# An antibody Fv against Helicobacter ferrous iron transport protein A

The target was ferrous iron transport protein A from Helicobacter, a small protein involved in iron uptake. The site centred on a helix, with a loop at either end and a patch of strand alongside.

Target sequence: MTLYEGKKGNNYKITALKTTDTAIKYRLISMGIYKNAQVKLCNHTLKKSTLSVLVGGVQVALRDSEAREIEVCAV

Starting antibody Fv: VH: EVQLVESGGNLVQPGGSLRLSCEVSGFTVSSYLISWVRQAPGQGLEWLSIITLLGQKVYAESVKDRFTISRPDSKNTLYLQMNSLRAEDTGTYFCARSSGETDGGMDVWGQGTTVTVSS VL: DIQMTQSPSSLSASVGDRVTITCQASQDISTHLNWYQQKPGKAPKLLIYGASNLHTGVSSKFSGSGSGTHFTLTISSLQPEDIATYYCQQFYELPLSFGGGTKVEIK

Computed backbone of the complex, before any changes:
């Protein structure tokens, strides 16, 4: 499943970053979103165009397009 | 001018400790991914550690639990604390900056600092 | 973790030869593969990023190709200044990893 399909309040483990965009991949890794990292889905906008996740105690905003390319499993 | 300068390499006995510094100039240390990479004499490059922009620390299995990376905000400097040193830790230690423009390619390197672990 | 395997480990070629070095990833890494040149006593220098993109200031005699698990670095015409060890490195996931290197010499 992807992070986009996640449920608010749940914790997930990153299993893969599927993006082919080099700048997006660097940005995700640099924010602590990488394979085996844990994130918590905190919130999203009404249309789910933006999601917020908790990474190591810091909230990080993700676009829907980014979240759809982040593969996760439930923890 | 973008530059990284490593220091703190020395001769130490097995089981000893050493702290390496990577002083950066021309950019803010917390704005880029910077790795520690080592090279044993006559051997290949081995990636050791990175600290993310948000402060998560990742290590190679070979140094996990013995080495600690840090990046204090008040100094434009990256550190590597090395404990429980072994003979196989002997080598040249580099810091290297990655960027998104180069797909995480390490486009700026320091000259390295030499660590020797010997009785 | 992703293991990177380079071949050959060393090679010797004549001036003017076309040289090809390969790098194999233990899993699909898309195009997230970088190449470095390291001359003796010096720090590595980035040559190619994202499998095929020439880094600024690098001679066009170097080219890279591949995706997935199989990648190549080509030197179109080997010259004395190209004597070095060449490394691949993946940026697909943490921890990062380098290949074992390919030492290039002139006969």
């Amino acid at each position: 499943m992807t992070l986009y399909e996640g449920k608010k309040g749940n914790n997930y483990k990153i299993t893969a970053l599927k993006t082919t965009d080099t700048a997006i991949k660097y940005r995700l890794i640099s924010m602590g979103i990488y394979k085996n990292a844990q994130v918590k889905l905190c919130n999203h906008t009404l249309k789910k165009s933006t999601l917020s996740v908790l990474v190591g105690g810091v909230q990080v905003a993700l676009r829907d397009s980014e979240a759809r390319e982040i593969e996760v499993c439930a923890v | 001018e973008v530059q990284l300068v490593e220091s703190g390499g020395n001769l130490v006995q097995p089981g000893g400790s050493l702290r390496l510094s990577c002083e950066v100039s021309g950019f803010t240390v917390s704005s880029y991914l910077i790795s520690w990479v080592r090279q044993a004499p006559g051997q290949g490059l081995e990636w050791l550690s990175i600290i993310t922009l948000l402060g998560q620390k990742v290590y190679a299995e070979s140094v996990k639990d013995r080495f600690t990376i840090s990046r204090p905000d008040s100094k434009n400097t990256l550190y590597l604390q090395m404990n429980s040193l072994r003979a196989e830790d002997t080598g040249t230690y580099f810091c290297a900056r990655s960027s998104g423009e180069t797909d995480g390619g390490m486009d700026v390197w320091g000259q390295g600092t030499t660590v020797t672990v010997s009785s | 973790d992703i293991q990177m395997t380079q071949s050959p480990s060393s090679l010797s070629a004549s001036v003017g030869d076309r040289v090809t070095i390969t790098c194999q990833a233990s899993q699909d890494i898309s195009t997230h593969l970088n190449w470095y040149q390291q001359k003796p006593g010096k720090a590595p220098k980035l040559l190619i990023y994202g499998a095929s993109n020439l880094h600024t200031g690098v001679s066009s005699k170097f080219s890279g190709s591949g995706s997935g698990t199989h990648f190549t670095l080509t030197i179109s015409s080997l010259q004395p200044e190209d004597i070095a060890t060449y490394y691949c490195q993946q940026f697909y996931e943490l921890p990062l990893s380098f290949g074992g290197g390919t030492k290039v010499e002139i006969k």

Nothing was measured in a laboratory: every structure was computed, and every effect was judged from the predicted interface. Residues are numbered sequentially along each chain, not by an antibody convention.

In the starting model, the heavy chain met target Thr22, Tyr26, Ser30, Met31, Gly32, Tyr34 and Val58. The light chain reached target Thr19, Lys25, Tyr26, Ile29, Tyr34 and Lys35, forming a salt bridge to that last residue through Glu93.

## The helix face around Tyr26 and Ile29

In the first trial, light-chain Leu94→Arg appeared to leave the model far worse at binding. This CDR-L3 leucine had rested against target Ile29 and Tyr34, and with arginine the complex could not be placed reliably. A long, charged side chain probably suited that hydrophobic patch poorly, especially with target Lys35 nearby. The starting design remained the current lead.

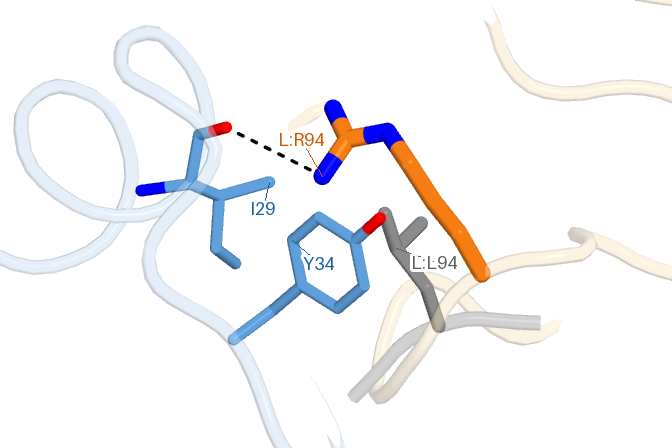
Light-chain Leu94→Arg beside target Ile29 and Tyr34, with the old side chain gray, the new one orange and target residues blue. Here and below, any dashes link polar atoms that lie close in one sampled model; the description keeps to bonds found in a majority of the models.

With heavy-chain Leu33→Tyr, Leu53→Ser and Gly100→Trp together, predicted binding ended up far weaker. Leu33 had lain against target Tyr26 and Ser30, Leu53 against Ser30, and Gly100 had only grazed the helix. No dependable complex emerged. Two new aromatic rings may have crowded Tyr26 while serine gave up packing, but the effects could not be separated, and all were discarded.

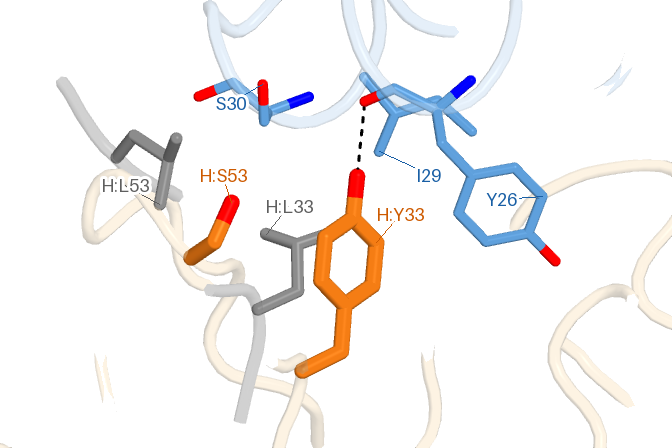
Heavy-chain Leu33→Tyr and Leu53→Ser near target Tyr26, Ile29 and Ser30.

The modelled complex suggested that light-chain Phe91→Tyr tightened binding. Phenylalanine had touched target Tyr26 and Ile29, whereas tyrosine kept only Tyr26. Elsewhere, heavy-chain Gln56 reached target Tyr34, and heavy-chain Asp103 gained a hydrogen bond to target Thr22 and contact with Ala23. The backbones of heavy-chain Leu33 and Ser98 lost their bonds to Tyr26. The benefit therefore seemed to come from a resettling of the interface, and this variant became the current lead.

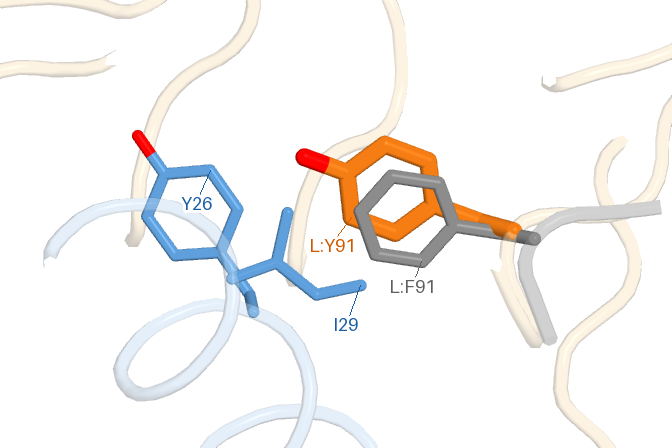
Light-chain Phe91→Tyr with target Tyr26 and Ile29.

The next trial, combining heavy-chain Val29→Ile and Thr102→Ser with light-chain Tyr91→Phe, was likely a setback for binding. Neither heavy-chain position touched the target consistently, before or after. Phenylalanine recovered target Ile29, and the other contact shifts of the previous trial reversed too. That pointed toward position 91 without isolating it, and the current lead kept its tyrosine.

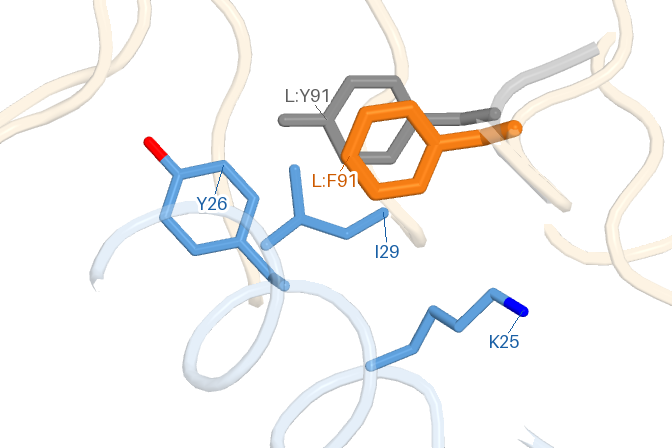
Light-chain Tyr91→Phe with target Lys25, Tyr26 and Ile29.

## CDR-H2 and the far end of the helix

In the model, heavy-chain Leu54→Asn, Gly100→Ile and Gly104→Arg left the antibody far worse at binding. Leu54 had covered target Met31 and Val58, and both glycines had just brushed target Tyr26. The variant had no well-defined binding position and was dropped. Asparagine offered little to a greasy patch, and the glycine sites may have lacked room, so there were several plausible causes.

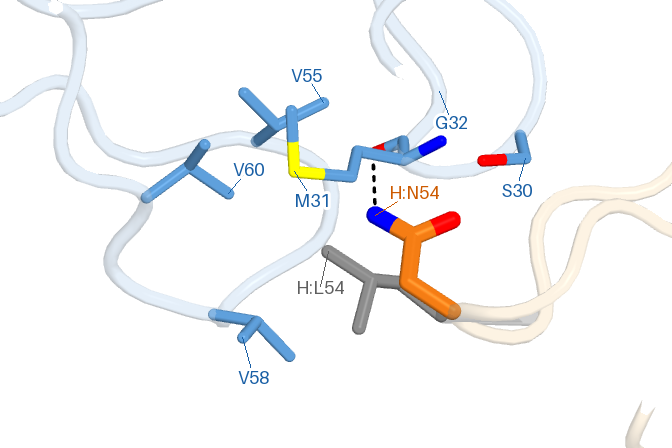
Heavy-chain Leu54→Asn among target Ser30, Met31, Gly32, Val55, Val58 and Val60.

As for heavy-chain Leu53→Phe and Ser98→Thr with light-chain Leu94→Met, computed binding came out far weaker. Leu53 had packed against target Ser30 and shared a backbone hydrogen bond with it, Ser98 had skimmed Tyr26, and Leu94 had covered Ile29 and Tyr34. The prediction settled on no convincing arrangement, so none was kept. Each change roughly preserved polarity, which hinted that shape mattered too.

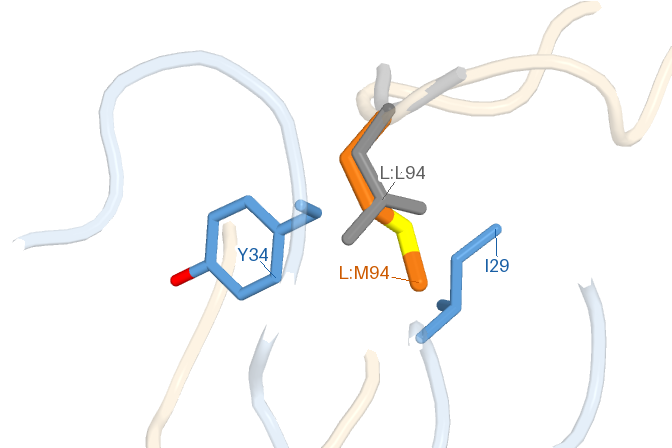
Light-chain Leu94→Met next to target Ile29 and Tyr34.

## CDR-H1 and its surroundings

The modelled complex suggested that heavy-chain Val29→Ile alone made essentially no difference to binding. Neither side chain made lasting contact with the target, so an extra methylene had little to act on. The current lead stood, and this change looked an unlikely cause of the fourth trial's setback.

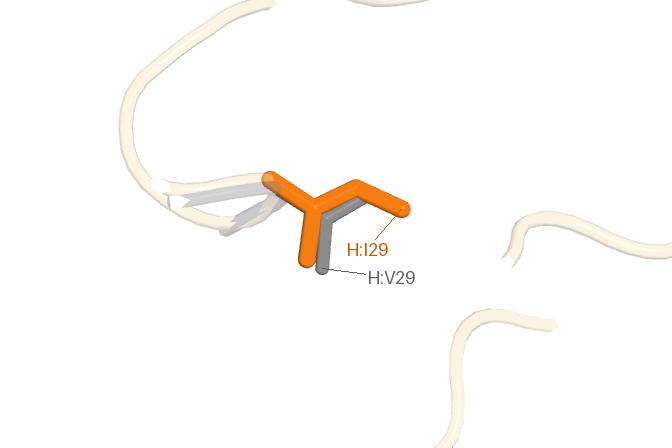
Heavy-chain Val29→Ile, with no target residue close enough to draw.

Heavy-chain Val29→Ile, Tyr32→Asn and Ile34→Met together were likely an improvement in binding. None of these positions held a steady target contact in either form. Yet the backbone of heavy-chain Gly100 now hydrogen-bonded to target Tyr26, and light-chain Ser30 touched target Thr20. I would infer that CDR-H1 altered how the neighbouring loops sat. Since Ile29 alone had been neutral, at least one of the other changes was probably needed. All three entered the current lead.

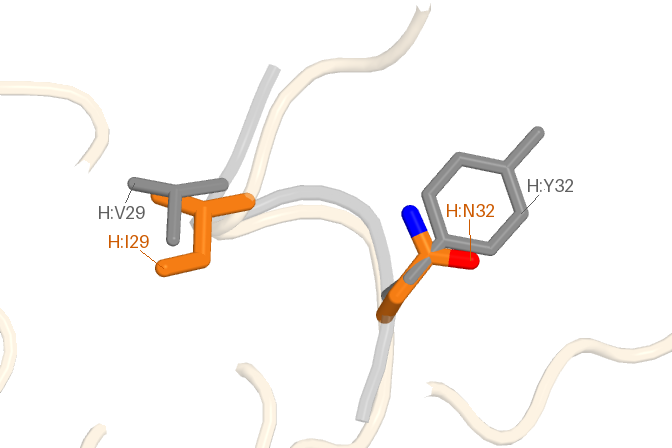
Heavy-chain Val29→Ile and Tyr32→Asn, with no target residue near enough to show.

In this model, heavy-chain Leu33→Pro, Ser99→Pro and Gly100→Asn appeared to leave binding far worse. Leu33 had packed against target Tyr26 and Ser30, Ser99 had lightly touched Tyr26, and Gly100 had supplied the new backbone bond. No trustworthy complex was obtained, and the set was rejected. Proline restricts the backbone and glycine frees it, so any of these changes could have distorted the loops around Tyr26.

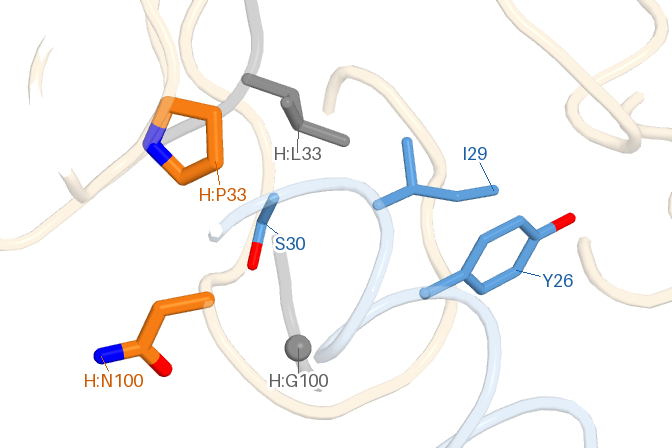
Heavy-chain Leu33→Pro and Gly100→Asn near target Tyr26, Ile29 and Ser30.

## The flanks of the site

With heavy-chain Leu53→Ile, Leu54→Phe and Ser99→Asp, the antibody ended up with weaker predicted binding. Ile53 preserved the contacts with target Ser30, Phe54 added target Val60 to Met31 and Val58, and Asp99 remained marginal. However, the backbone bond to target Tyr26 passed from heavy-chain Gly100 to Ser98, and light-chain Ser30 left target Thr20. The wider hydrophobic contact apparently did not make up for the rest, and the current lead was retained.

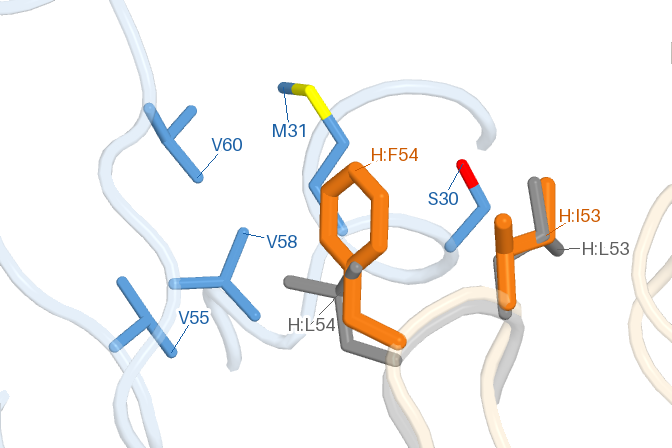
Heavy-chain Leu54→Phe and Leu53→Ile with target Ser30, Met31, Val55, Val58 and Val60.

Modelling suggested that heavy-chain Ser99→Thr with light-chain Tyr92→Trp and Leu94→Asn greatly loosened binding. Ser99 had been peripheral, but Tyr92 had hydrogen-bonded to the backbone of target Leu17, besides packing against and bonding to Lys25. The variant's placement was too uncertain to read, and it was set aside. Tryptophan lacked the tyrosine hydroxyl, and asparagine put a polar group where leucine had met target Ile29 and Tyr34. Either might have been costly.

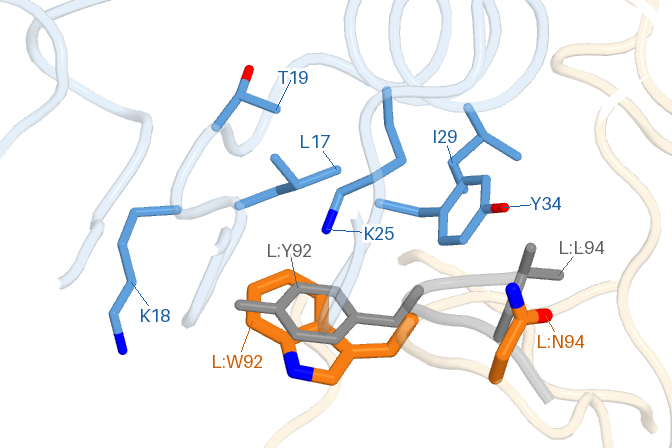
Light-chain Tyr92→Trp and Leu94→Asn, laid onto the earlier design's pose, with target Leu17, Lys18, Thr19, Lys25, Ile29 and Tyr34.

## CDR-H3 and the light chain along the helix

Heavy-chain Gly104→Met was likely a setback for binding. Where glycine had hardly reached target Tyr26, methionine packed against both Tyr26 and Ile29. Some contacts formed elsewhere, but heavy-chain Asp103 lost target Ala23, light-chain Ser30 lost Thr20, and light-chain Tyr92 stopped packing against Lys25. The added bulk seemed to displace its neighbours, and glycine stayed.

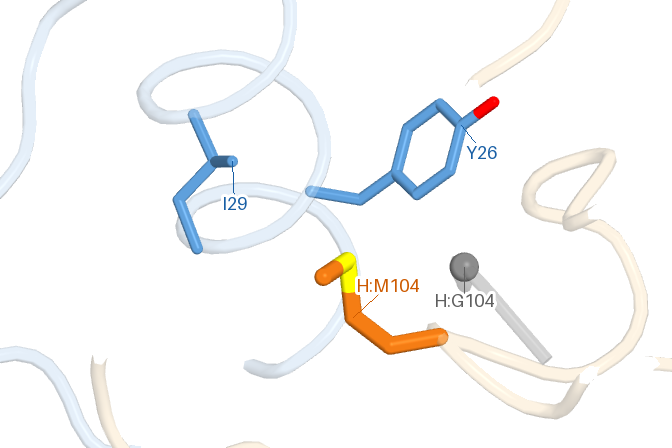
Heavy-chain Gly104→Met against target Tyr26 and Ile29.

In the model, heavy-chain Asp103→Tyr left the antibody worse at binding. Tyrosine still lay against target Thr22 and Ala23, but the hydrogen bond to Thr22 disappeared. Heavy-chain Thr52 gained contact with target Ser30, while light-chain Ser30 lost target Thr20. A short carboxylate probably suited the polar start of the helix better than a ring, and aspartate was kept.

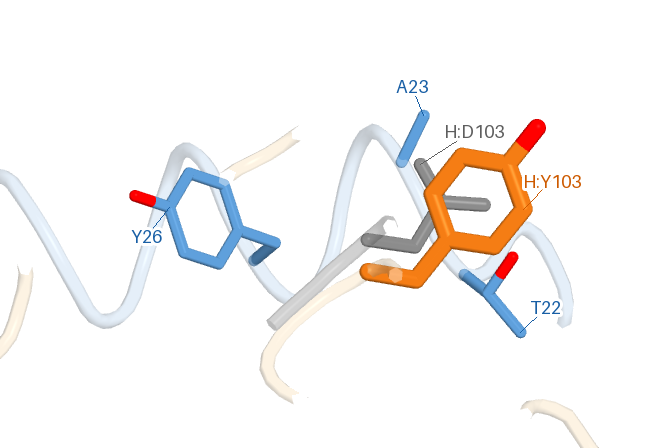
Heavy-chain Asp103→Tyr with target Thr22, Ala23 and Tyr26.

As for light-chain Tyr91→Phe, now tried alone, predicted binding ended up stronger. Phenylalanine added target Ile29 to its contact with Tyr26, and light-chain His32 bonded to the backbone of target Thr19, although light-chain Ser30 lost Thr20. This time the contacts that tyrosine had brought at heavy-chain Gln56 and Asp103 survived. The remodelled CDR-H1 may have made the hydroxyl unnecessary, so the preferred ring depended on its background. This variant became the current lead.

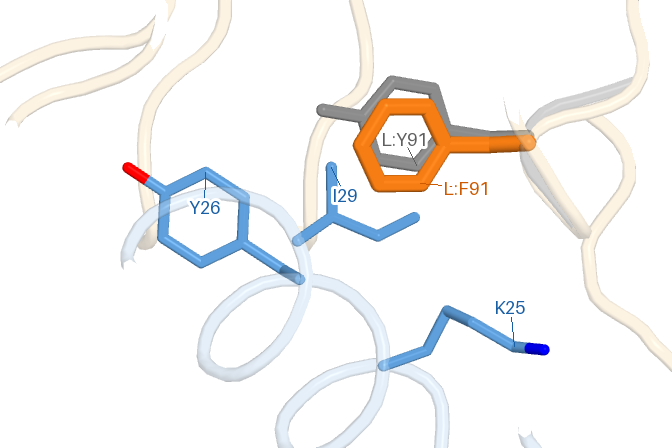
Light-chain Tyr91→Phe beside target Lys25, Tyr26 and Ile29.

The modelled complex suggested that light-chain His32→Lys greatly loosened binding. Histidine had bonded to the backbone of target Thr19 and packed against Thr20, Thr22 and Lys25. Lysine bonded instead to the Thr20 backbone and to Thr22, but packed only against Lys25. Heavy-chain Gly100 also lost its bond to target Tyr26, as Ser98 gained one, and heavy-chain Asp103 lost Ala23. Losing the ring and placing a positive charge beside Lys25 plausibly outweighed the new bonds, so histidine stayed.

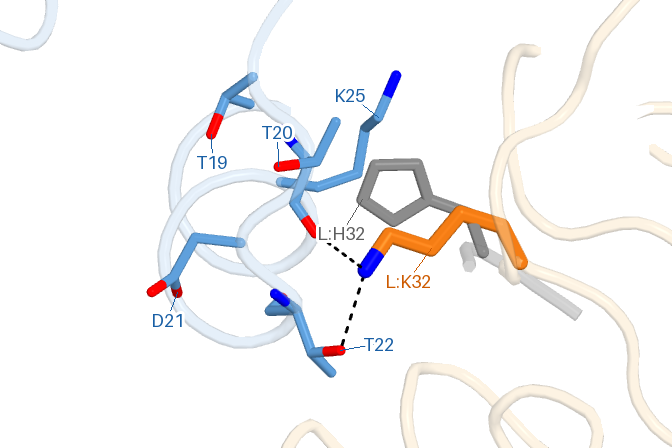
Light-chain His32→Lys among target Thr19, Thr20, Asp21, Thr22 and Lys25.

## What the target asked of a binder

The best design overall came from the fourteenth trial: VH: EVQLVESGGNLVQPGGSLRLSCEVSGFTISSNLMSWVRQAPGQGLEWLSIITLLGQKVYAESVKDRFTISRPDSKNTLYLQMNSLRAEDTGTYFCARSSGETDGGMDVWGQGTTVTVSS VL: DIQMTQSPSSLSASVGDRVTITCQASQDISTHLNWYQQKPGKAPKLLIYGASNLHTGVSSKFSGSGSGTHFTLTISSLQPEDIATYYCQQFYELPLSFGGGTKVEIK

It differed from the start only by heavy-chain Val29→Ile, Tyr32→Asn and Ile34→Met. Its interface was modelled with confidence, and its predicted binding was far better.

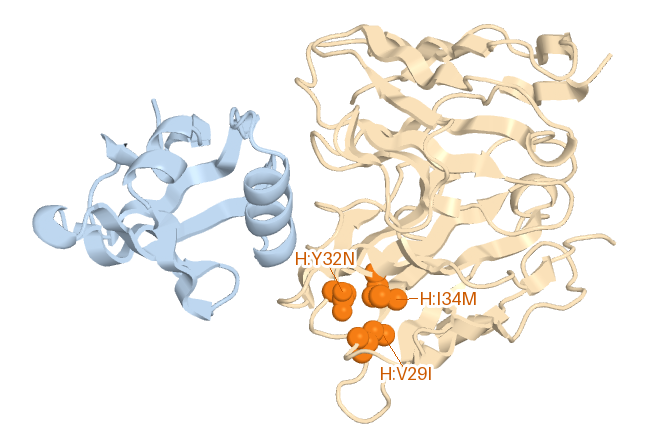
The final complex, with the target pale blue, the binder pale orange and side chains that differ from the start as orange spheres.

The predictions favoured an aromatic ring at light-chain 91 against target Tyr26, with phenylalanine preferred once CDR-H1 had changed, and leucine at light-chain 94 against Ile29 and Tyr34. At the start of the helix, they favoured light-chain His32 and heavy-chain Asp103, which combined packing with hydrogen bonds. Heavy-chain leucines 33, 53 and 54 covered target Tyr26, Ser30, Met31 and the strand valines, and light-chain Tyr92 held Lys25, though these were only altered in combinations. The salt bridge from light-chain Glu93 to target Lys35 went untested.

The models argued against positive charge at light-chain 32 or 94 and against bulk at heavy-chain 103 or 104. Less directly, they supported keeping heavy-chain Gly100. Extra contact at one position did not reliably help, and the lasting predicted gain came with changes just behind the binding surface.